# Recognition of a charged enzyme surface by a helical minibinder

A protein surface rich in charged side chains is already well satisfied by water, and a binder has to replace that water with equally suitable partners. This was the problem posed by a site on homoarginine-6-hydroxylase 2-ODD-C23.2 from Arabidopsis thaliana. Built largely from loops, the site mixed lysines and arginines with aspartates and glutamates, and offered only a few nonpolar side chains.

Target sequence: MVIYHRKVVFTYVRAKRFYHFLNIEMVTDFKSLLPVIDISPLLAKCDDFDMAEDAGVVEVVGKLDRACRDVGFFYVIGHGISDDLINKVKEMTHQFFELPYEEKLKIKITPTAGYRGYQRIGVNFTSGKQDMHEAIDCYREFKQGKHGDIGKVLEGPNQWPGNPQEYKDLMEKYIKLCTDLSRNILRGISLALGGSPYEFEGKMLRDPFWVMRIIGYPGVNQENVIGCGAHTDYGLLTLINQDDDKTALQVKNVDGDWIPAIPIPGSFICNIGDMLTILSNGVYQSTLHKVINNSPKYRVCVAFFYETNFEAEVEPLDIFKEKHPRKETSQVAKRVVYGQHLINKVLTTFANLVENS

Starting sequence of the 118-residue minibinder: SPWLAERLERLIRAARELLKEAKELLKNGDYEELITMADYLLIDVKYLFFYARMLMEEGDLEAARRLLQLATELINLAQEIVDAALKLNPDSEEAKRLLEEVKSKIDRLEQLLEEIKN

Here is the predicted structure of the unmutated complex.
């Protein structure tokens, strides 16, 4: 795009060298590449009274608007989270998944652990097909009773690995940084939709729930192994921290083609979810994506999901209904209760996990 | 526009509900609840300032004054809550940061009120 042409060209050259390293012929059509957005101008002004008028913010907002209208996936650079922290998250996750199975089972997912913890390879299914990954499921912790009977299911602490010893402290620091980064990106997205910076920090959105899936994909010696079947994300925004040298994530573009999301060192991959689609009154569409594994090497992916408040009844925001009215031929968006959906998903997933163990 | 009027009414109602919750937390909230509530009050102040400035630029000074009056209530209560948090944890760097944010919002409020006079 013209707005970010210099940055896109620079990233294109780096992606081209990476493709040649893997003996993959580079696609020459820029529609086959995900946008790269340097958000440092946004972050520099995100707390300023006049951020909406800042030229650097306006430029970033334009890039966010285009990315979210088109593919709904983009790389984020200039995010201020250190390379050391990003890499250490993946390194310690590799160390945990390399432990003997019996050690990983010490933090296995159970109802008494609030459906938090480790899931072995092969017990997860997407659309009826087995996902070849193992995972740790983590959720925001909250005080007993805060979310009534529905939330009681998820009460209790996350089950963090005790080996590596520093894992809990590292991940809690990482989660706070991802929460803050997601909030600031959403201020840019709010401006892109024509609102104030704070439209995603209103009453039902200002105390966001979060989910983290810490995923390990075993190495394979055959082609096209499904690591994770095609899906959209449910929340507002997802930040993906994945191994730099292994491409397995594929994203469905507006032409219906699956394109690779090639890792860019030091970046996050960022995508919008179903709740953002609803809140934006359909202006931004969540994007189908999947993980197809062709690598003999083990691959780690740490996905952070920034959500609504647990109790949110999600419907289009009034400002975005005003700014982006829809024709009467569209179905009125169904009001969605986030916490109810999350709990239903958690219970269904666990029941399937038990059945297929 | 009629959409703007409805949105402003919803914003005012939400801010007043937050004031009510904050007053209850001032009586019986723990340190973490007080810090979280101060954050929420100050976020709503930013929201009210944004729309008040927009209304001033459109010439609707009466609506702008209403939003700034509500923002004043939120700022004053945020001050009380941060003071209560400091009593519970006098060395809190987060509470000290929030106190500086309250001061900044008072300064901004005075600027906006002065702009309304003209």

Each mutant was compared with the parent sequence, meaning the best design up to that point. None of these binders was made or assayed, and all structures and effects on binding are computed predictions.

(1) Asp44, in the binder's second helix, was mutated to Tyr. The aspartate had formed a salt bridge with Arg206 of the target. The predicted effect was strongly negative, and the parent sequence was kept. The mutant could not be placed on the target with confidence, so its contacts were unknown. Tyrosine both removed the negative charge and introduced a large ring, which this position may have had no room for.

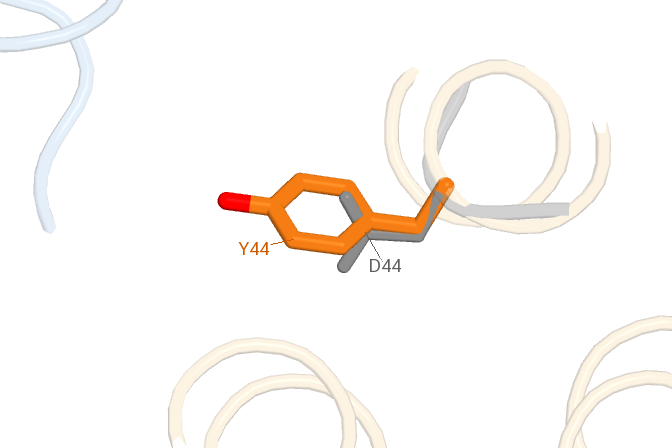
Binder Asp44 (gray) to Tyr (orange), with the old binder laid onto the new pose and no target residue, blue in the close-ups, near enough to be drawn. These views use one predicted model apiece and draw its polar contacts as dashes; some don't hold up in repeat predictions, and the text doesn't count them.

(2) Binder Tyr40, one turn earlier in the same helix, was changed to Leu. It had rested against target Arg206 and Asp207 and formed a hydrogen bond to the latter. The mutation had a large negative predicted effect and was dropped. No reliable binding arrangement emerged. Leucine is hydrophobic but has neither a flat ring nor a hydrogen-bonding group, which suggested that nonpolar bulk alone was a poor match for this charged pair.

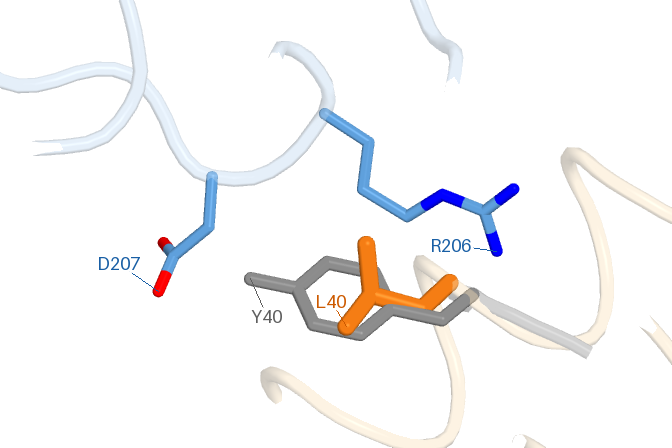
Binder Tyr40 to Leu, shown with target Arg206 and Asp207.

(3) The same Tyr40, with its contacts to target Arg206 and Asp207, was next mutated to Trp. Here the predicted effect was positive, and Trp40 entered the parent sequence. The indole lay against both target residues, and a hydrogen bond to the backbone of Arg206 replaced the one to Asp207. Taken with the leucine result, this implied a preference for an aromatic ring bearing a hydrogen-bond donor, with the broader indole probably covering the loop better.

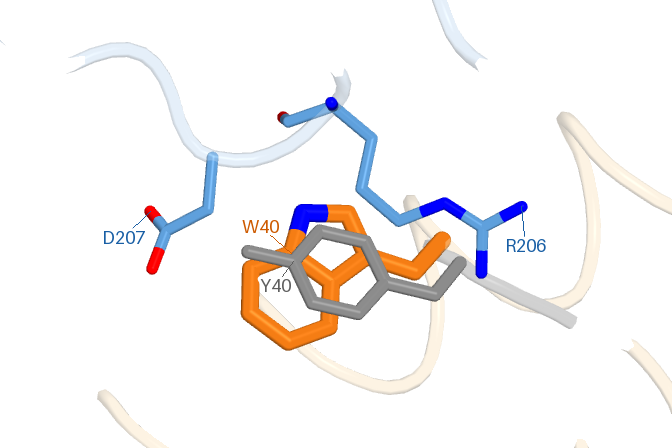
Binder Tyr40 to Trp, shown with target Arg206 and Asp207.

(4) Ile43 of the binder's second helix, which made only glancing contact with target Arg187 and Glu201, was changed to Ser. The predicted effect was negative and large, so isoleucine stayed. The modelled complex was too uncertain to read, and the light original contacts did not account for such a loss. Isoleucine may have supported neighboring side chains or excluded water in a way that a small, polar serine could not.

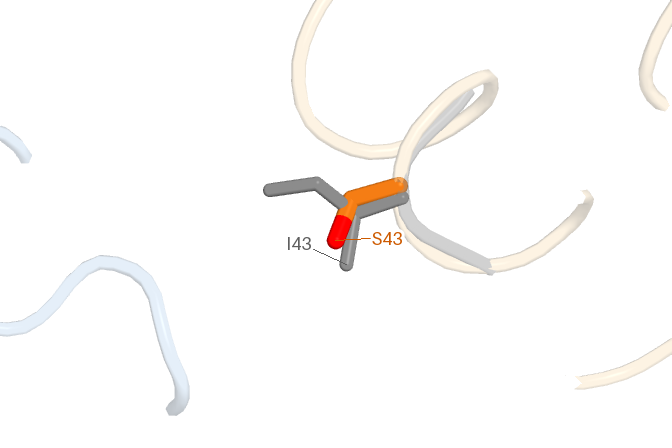
Binder Ile43 to Ser, with the old binder laid onto the new pose and no target residue close enough to be drawn.

(5) Binder Thr36, also in the second helix, was mutated to Met. The threonine had no persistent partner on the target. With an essentially neutral predicted effect, the mutation was not retained. Methionine just brushed target Asp207, while binder Tyr47 gained a contact with target Ser196. A nonpolar side chain grazing a carboxylate presumably had little to offer.

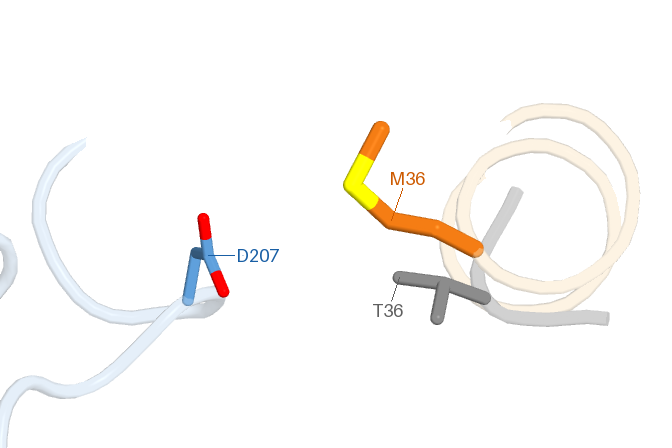
Binder Thr36 to Met, shown with target Asp207.

(6) Ser1, at the binder's amino terminus, was changed to Tyr. In the parent sequence it lay in marginal contact with target Glu322. The predicted effect was negative, and serine was kept. Tyrosine found no lasting partner, and binder Arg7 lost its salt bridge to Glu322. Binder Tyr47 exchanged packing against target Glu199 for a hydrogen bond to the backbone of target Tyr198, while binder Leu18 and Glu94 gained contacts with target Arg206 and Lys176, respectively. Such scattered changes suggested that the binder had settled into a less favorable position.

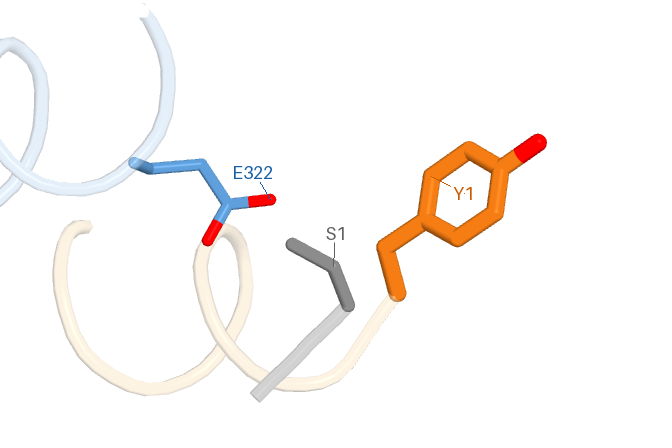
Binder Ser1 to Tyr, shown with target Glu322.

(7) Binder Thr36, still without a regular target contact, was mutated to Arg. This gave a positive predicted effect, and Arg36 was carried forward with Trp40. The new side chain lay near target Arg140 and Lys146, whose like charges would ordinarily repel it, so the contacts did not explain the gain. A longer-range attraction to target Asp207, unavailable to threonine or methionine, was one possibility.

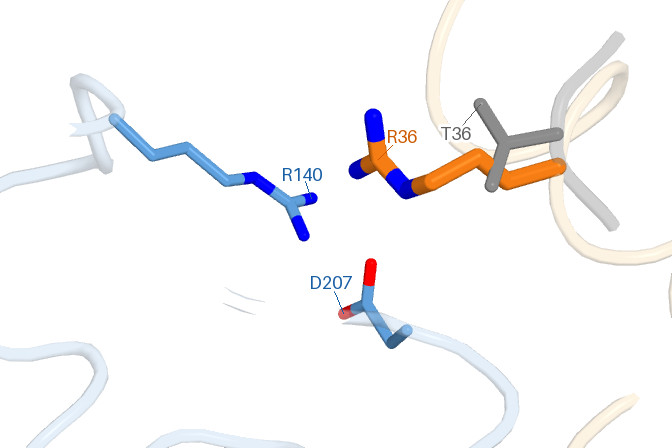
Binder Thr36 to Arg, shown with target Arg140 and Asp207.

(8) Two binder mutations were made together, Arg10 to Ser in the first helix and Glu33 to Trp in the second. Arg10 had formed a salt bridge with target Asp318, and Glu33 with target Lys143. Their joint predicted effect was negative, and neither was kept. Ser10 made no sustained contact, and Trp33 only skimmed target Lys146. Elsewhere, binder Asp30 lost its salt bridge to Lys143, Trp40 its backbone hydrogen bond, and Leu112 its contact with target Phe49, although binder Ile43, Tyr47 and Phe50 gained packing. The lost polar interactions were a plausible cause, but the cost could not be assigned to either mutation.

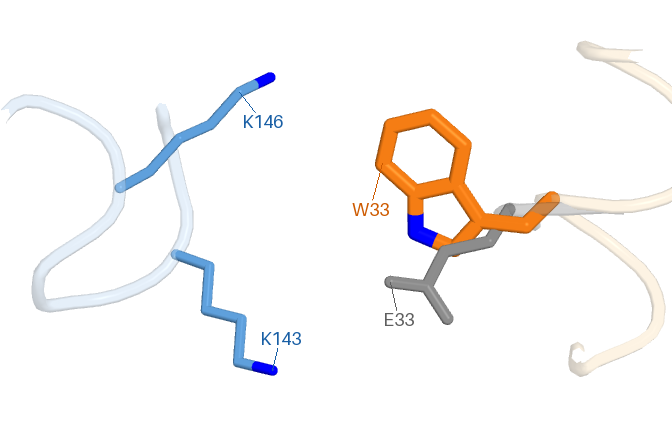
Binder Glu33 to Trp, shown with target Lys143 and Lys146.

(9) The next mutant combined Trp3 to Arg in the binder's first helix with Lys105 to Ala in its fourth. Trp3 had leaned against target Glu322, whereas Lys105 had no stable contact. The predicted effect was strongly positive, and both mutations joined the parent sequence. Arg3 also lay against Glu322, and Ala105 lightly touched target Phe49. That phenylalanine gained a contact with binder Lys46 and lost those with binder Arg53 and Leu112. Binder Arg7 and Tyr47 added packing against target Asp318 and Ser196, respectively. Arginine may have suited the acidic patch, and alanine may have eased the fit around Phe49, but neither was examined alone.

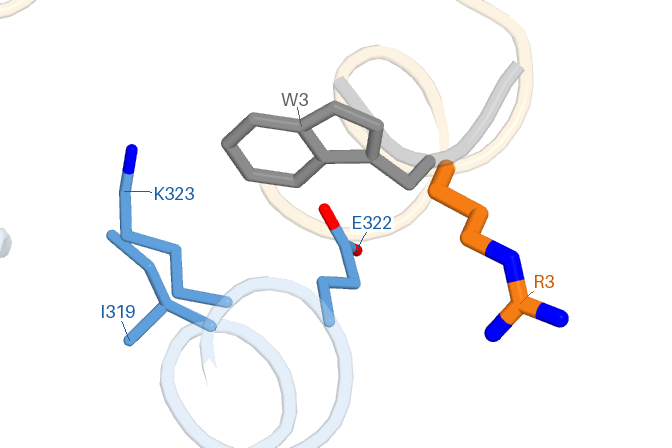
Binder Trp3 to Arg, shown with target Ile319, Glu322 and Lys323.

(10) Ala14, in the binder's first helix, had no consistent contact with the target and was changed to His. The predicted effect was about neutral, leaving the parent sequence as it was. Histidine reached target Lys203 and rested against it, but contact with a flexible lysine apparently added little.

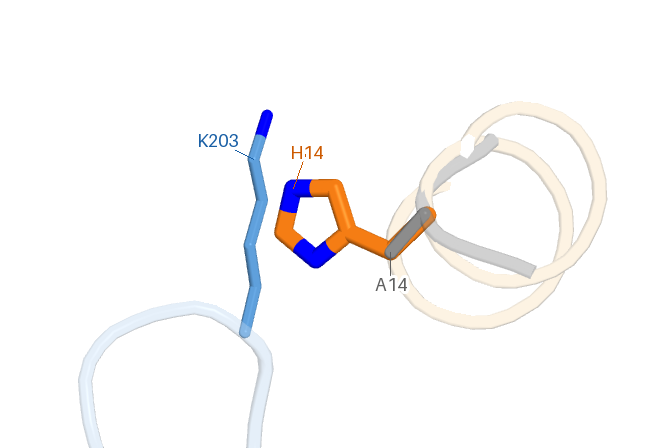
Binder Ala14 to His, shown with target Lys203.

(11) The same unengaged Ala14 was mutated to Asn. No appreciable effect was predicted, and the mutation was set aside. Asparagine likewise met target Lys203, while the salt bridge between binder Asp44 and target Arg206 disappeared. That this was tolerated hinted that Asp44 to Tyr had cost more than an ion pair alone.

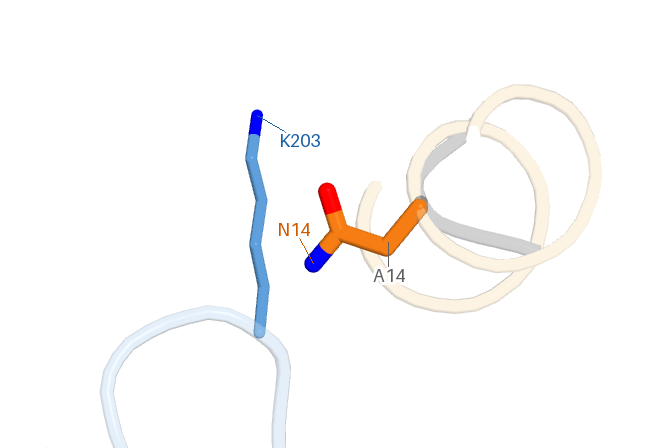
Binder Ala14 to Asn, shown with target Lys203.

(12) Asp30, a binder loop residue paired with target Lys143, was changed to Asn, which has a similar shape but no charge. The predicted effect proved neutral, and aspartate remained. Asn30 held no steady contact, and binder Glu33 also lost its salt bridge to Lys143. Binder Tyr47 and Ser104 lost packing against target Ser196 and Phe49, respectively. The ion pairs at Lys143 thus seemed to contribute little, as is common where water competes for exposed charges.

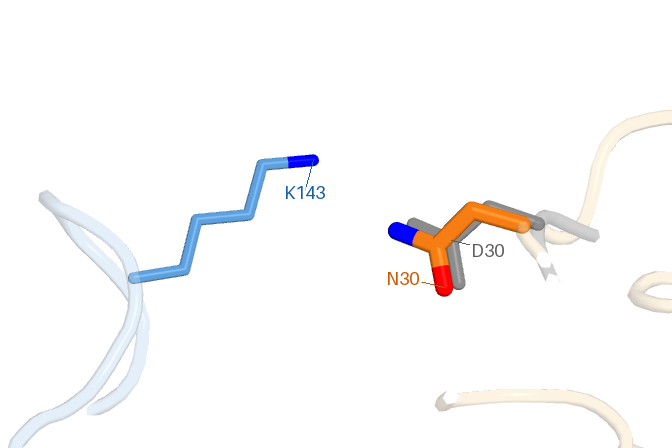
Binder Asp30 to Asn, shown with target Lys143.

(13) Binder Ala14, which still lacked a target partner, was mutated to Arg. A slightly positive predicted effect made this mutant the parent sequence. Arginine formed hydrogen bonds to the backbone of target Tyr198 and Glu201 and lay against Gly202. Binder Arg10 gained a salt bridge to target Glu322, and binder Tyr51 a hydrogen bond to the backbone of target Ser196. Arginine's length probably let it reach carbonyl groups that histidine and asparagine could not. The gain may have been limited by like charges, with Arg14 near target Arg206 and binder Arg36 near target Lys146, and by contacts lost at binder Arg7 and Tyr47.

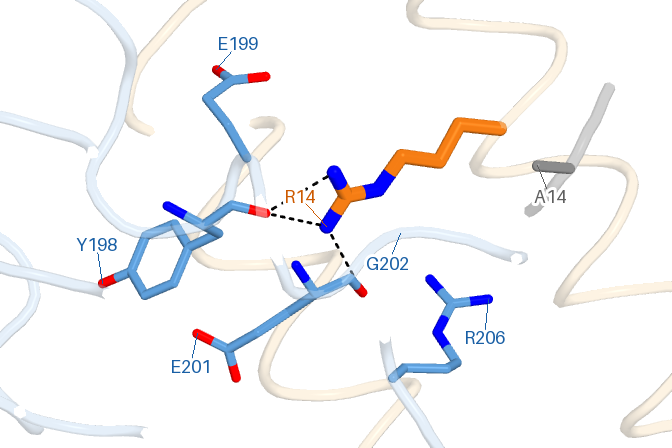
Binder Ala14 to Arg, shown with target Tyr198, Glu199, Glu201, Gly202 and Arg206.

(14) Tyr51 of the binder's second helix was changed to Ala. It had packed against target Ser196 and Ile319 and formed hydrogen bonds to Glu199 and the Ser196 backbone. The predicted effect was close to neutral, and tyrosine was retained. Alanine made no lasting contact, and binder Arg10 lost its salt bridge to target Asp318. However, binder Tyr47 took up contacts with Ser196 and Glu199, and binder Asp39 paired with target Arg183. These adjustments may have compensated for the missing ring.

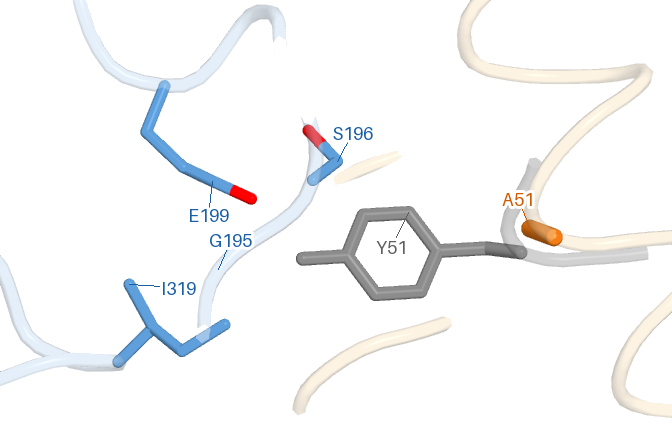
Binder Tyr51 to Ala, shown with target Gly195, Ser196, Glu199 and Ile319.

The best design overall was mutant 13, which carried Trp3 to Arg, Ala14 to Arg, Thr36 to Arg, Tyr40 to Trp and Lys105 to Ala. Its predicted binding was far better than that of the starting design, and its interface was modelled with confidence.

Final sequence: SPRLAERLERLIRRARELLKEAKELLKNGDYEELIRMADWLLIDVKYLFFYARMLMEEGDLEAARRLLQLATELINLAQEIVDAALKLNPDSEEAKRLLEEVKSAIDRLEQLLEEIKN

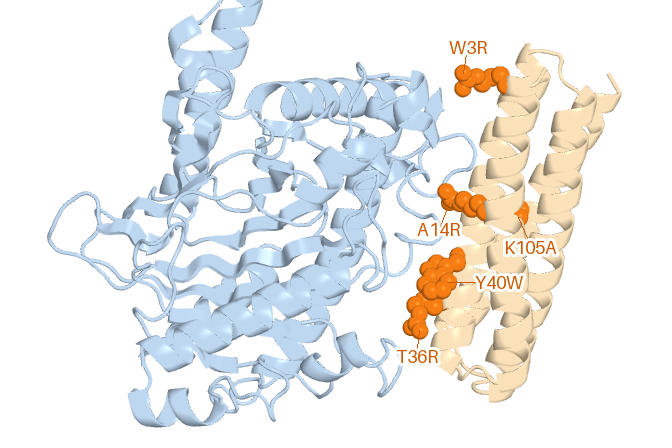
The whole final complex, with the target in pale blue, the binder in pale orange and the side chains that differ from the start as orange spheres.

The predictions favored an interface carried by the binder's second helix. Position 40 called for an aromatic hydrogen-bond donor against target Arg206 and Asp207, with tryptophan the best of those tried. Position 43 favored nonpolar isoleucine, which finally lay against target Tyr198 and Glu201, and position 44 a compact aspartate facing Arg206. Farther along, binder Lys46, Tyr47, Phe49 and Phe50 covered target Phe49 and the loop from Gly195 to Tyr198, although these binder positions were never varied.

Around this center, the predictions favored arginine at binder position 36, slightly favored it at 14 where it reached the target backbone, and strongly favored Arg3 and Ala105 as a pair. The changes to avoid were leucine at 40, serine at 43, tyrosine at 44 or 1, and Ser10 combined with Trp33. Binder Asp30 and Tyr51 could each be replaced with little predicted effect, so a well-formed contact was not necessarily an essential one.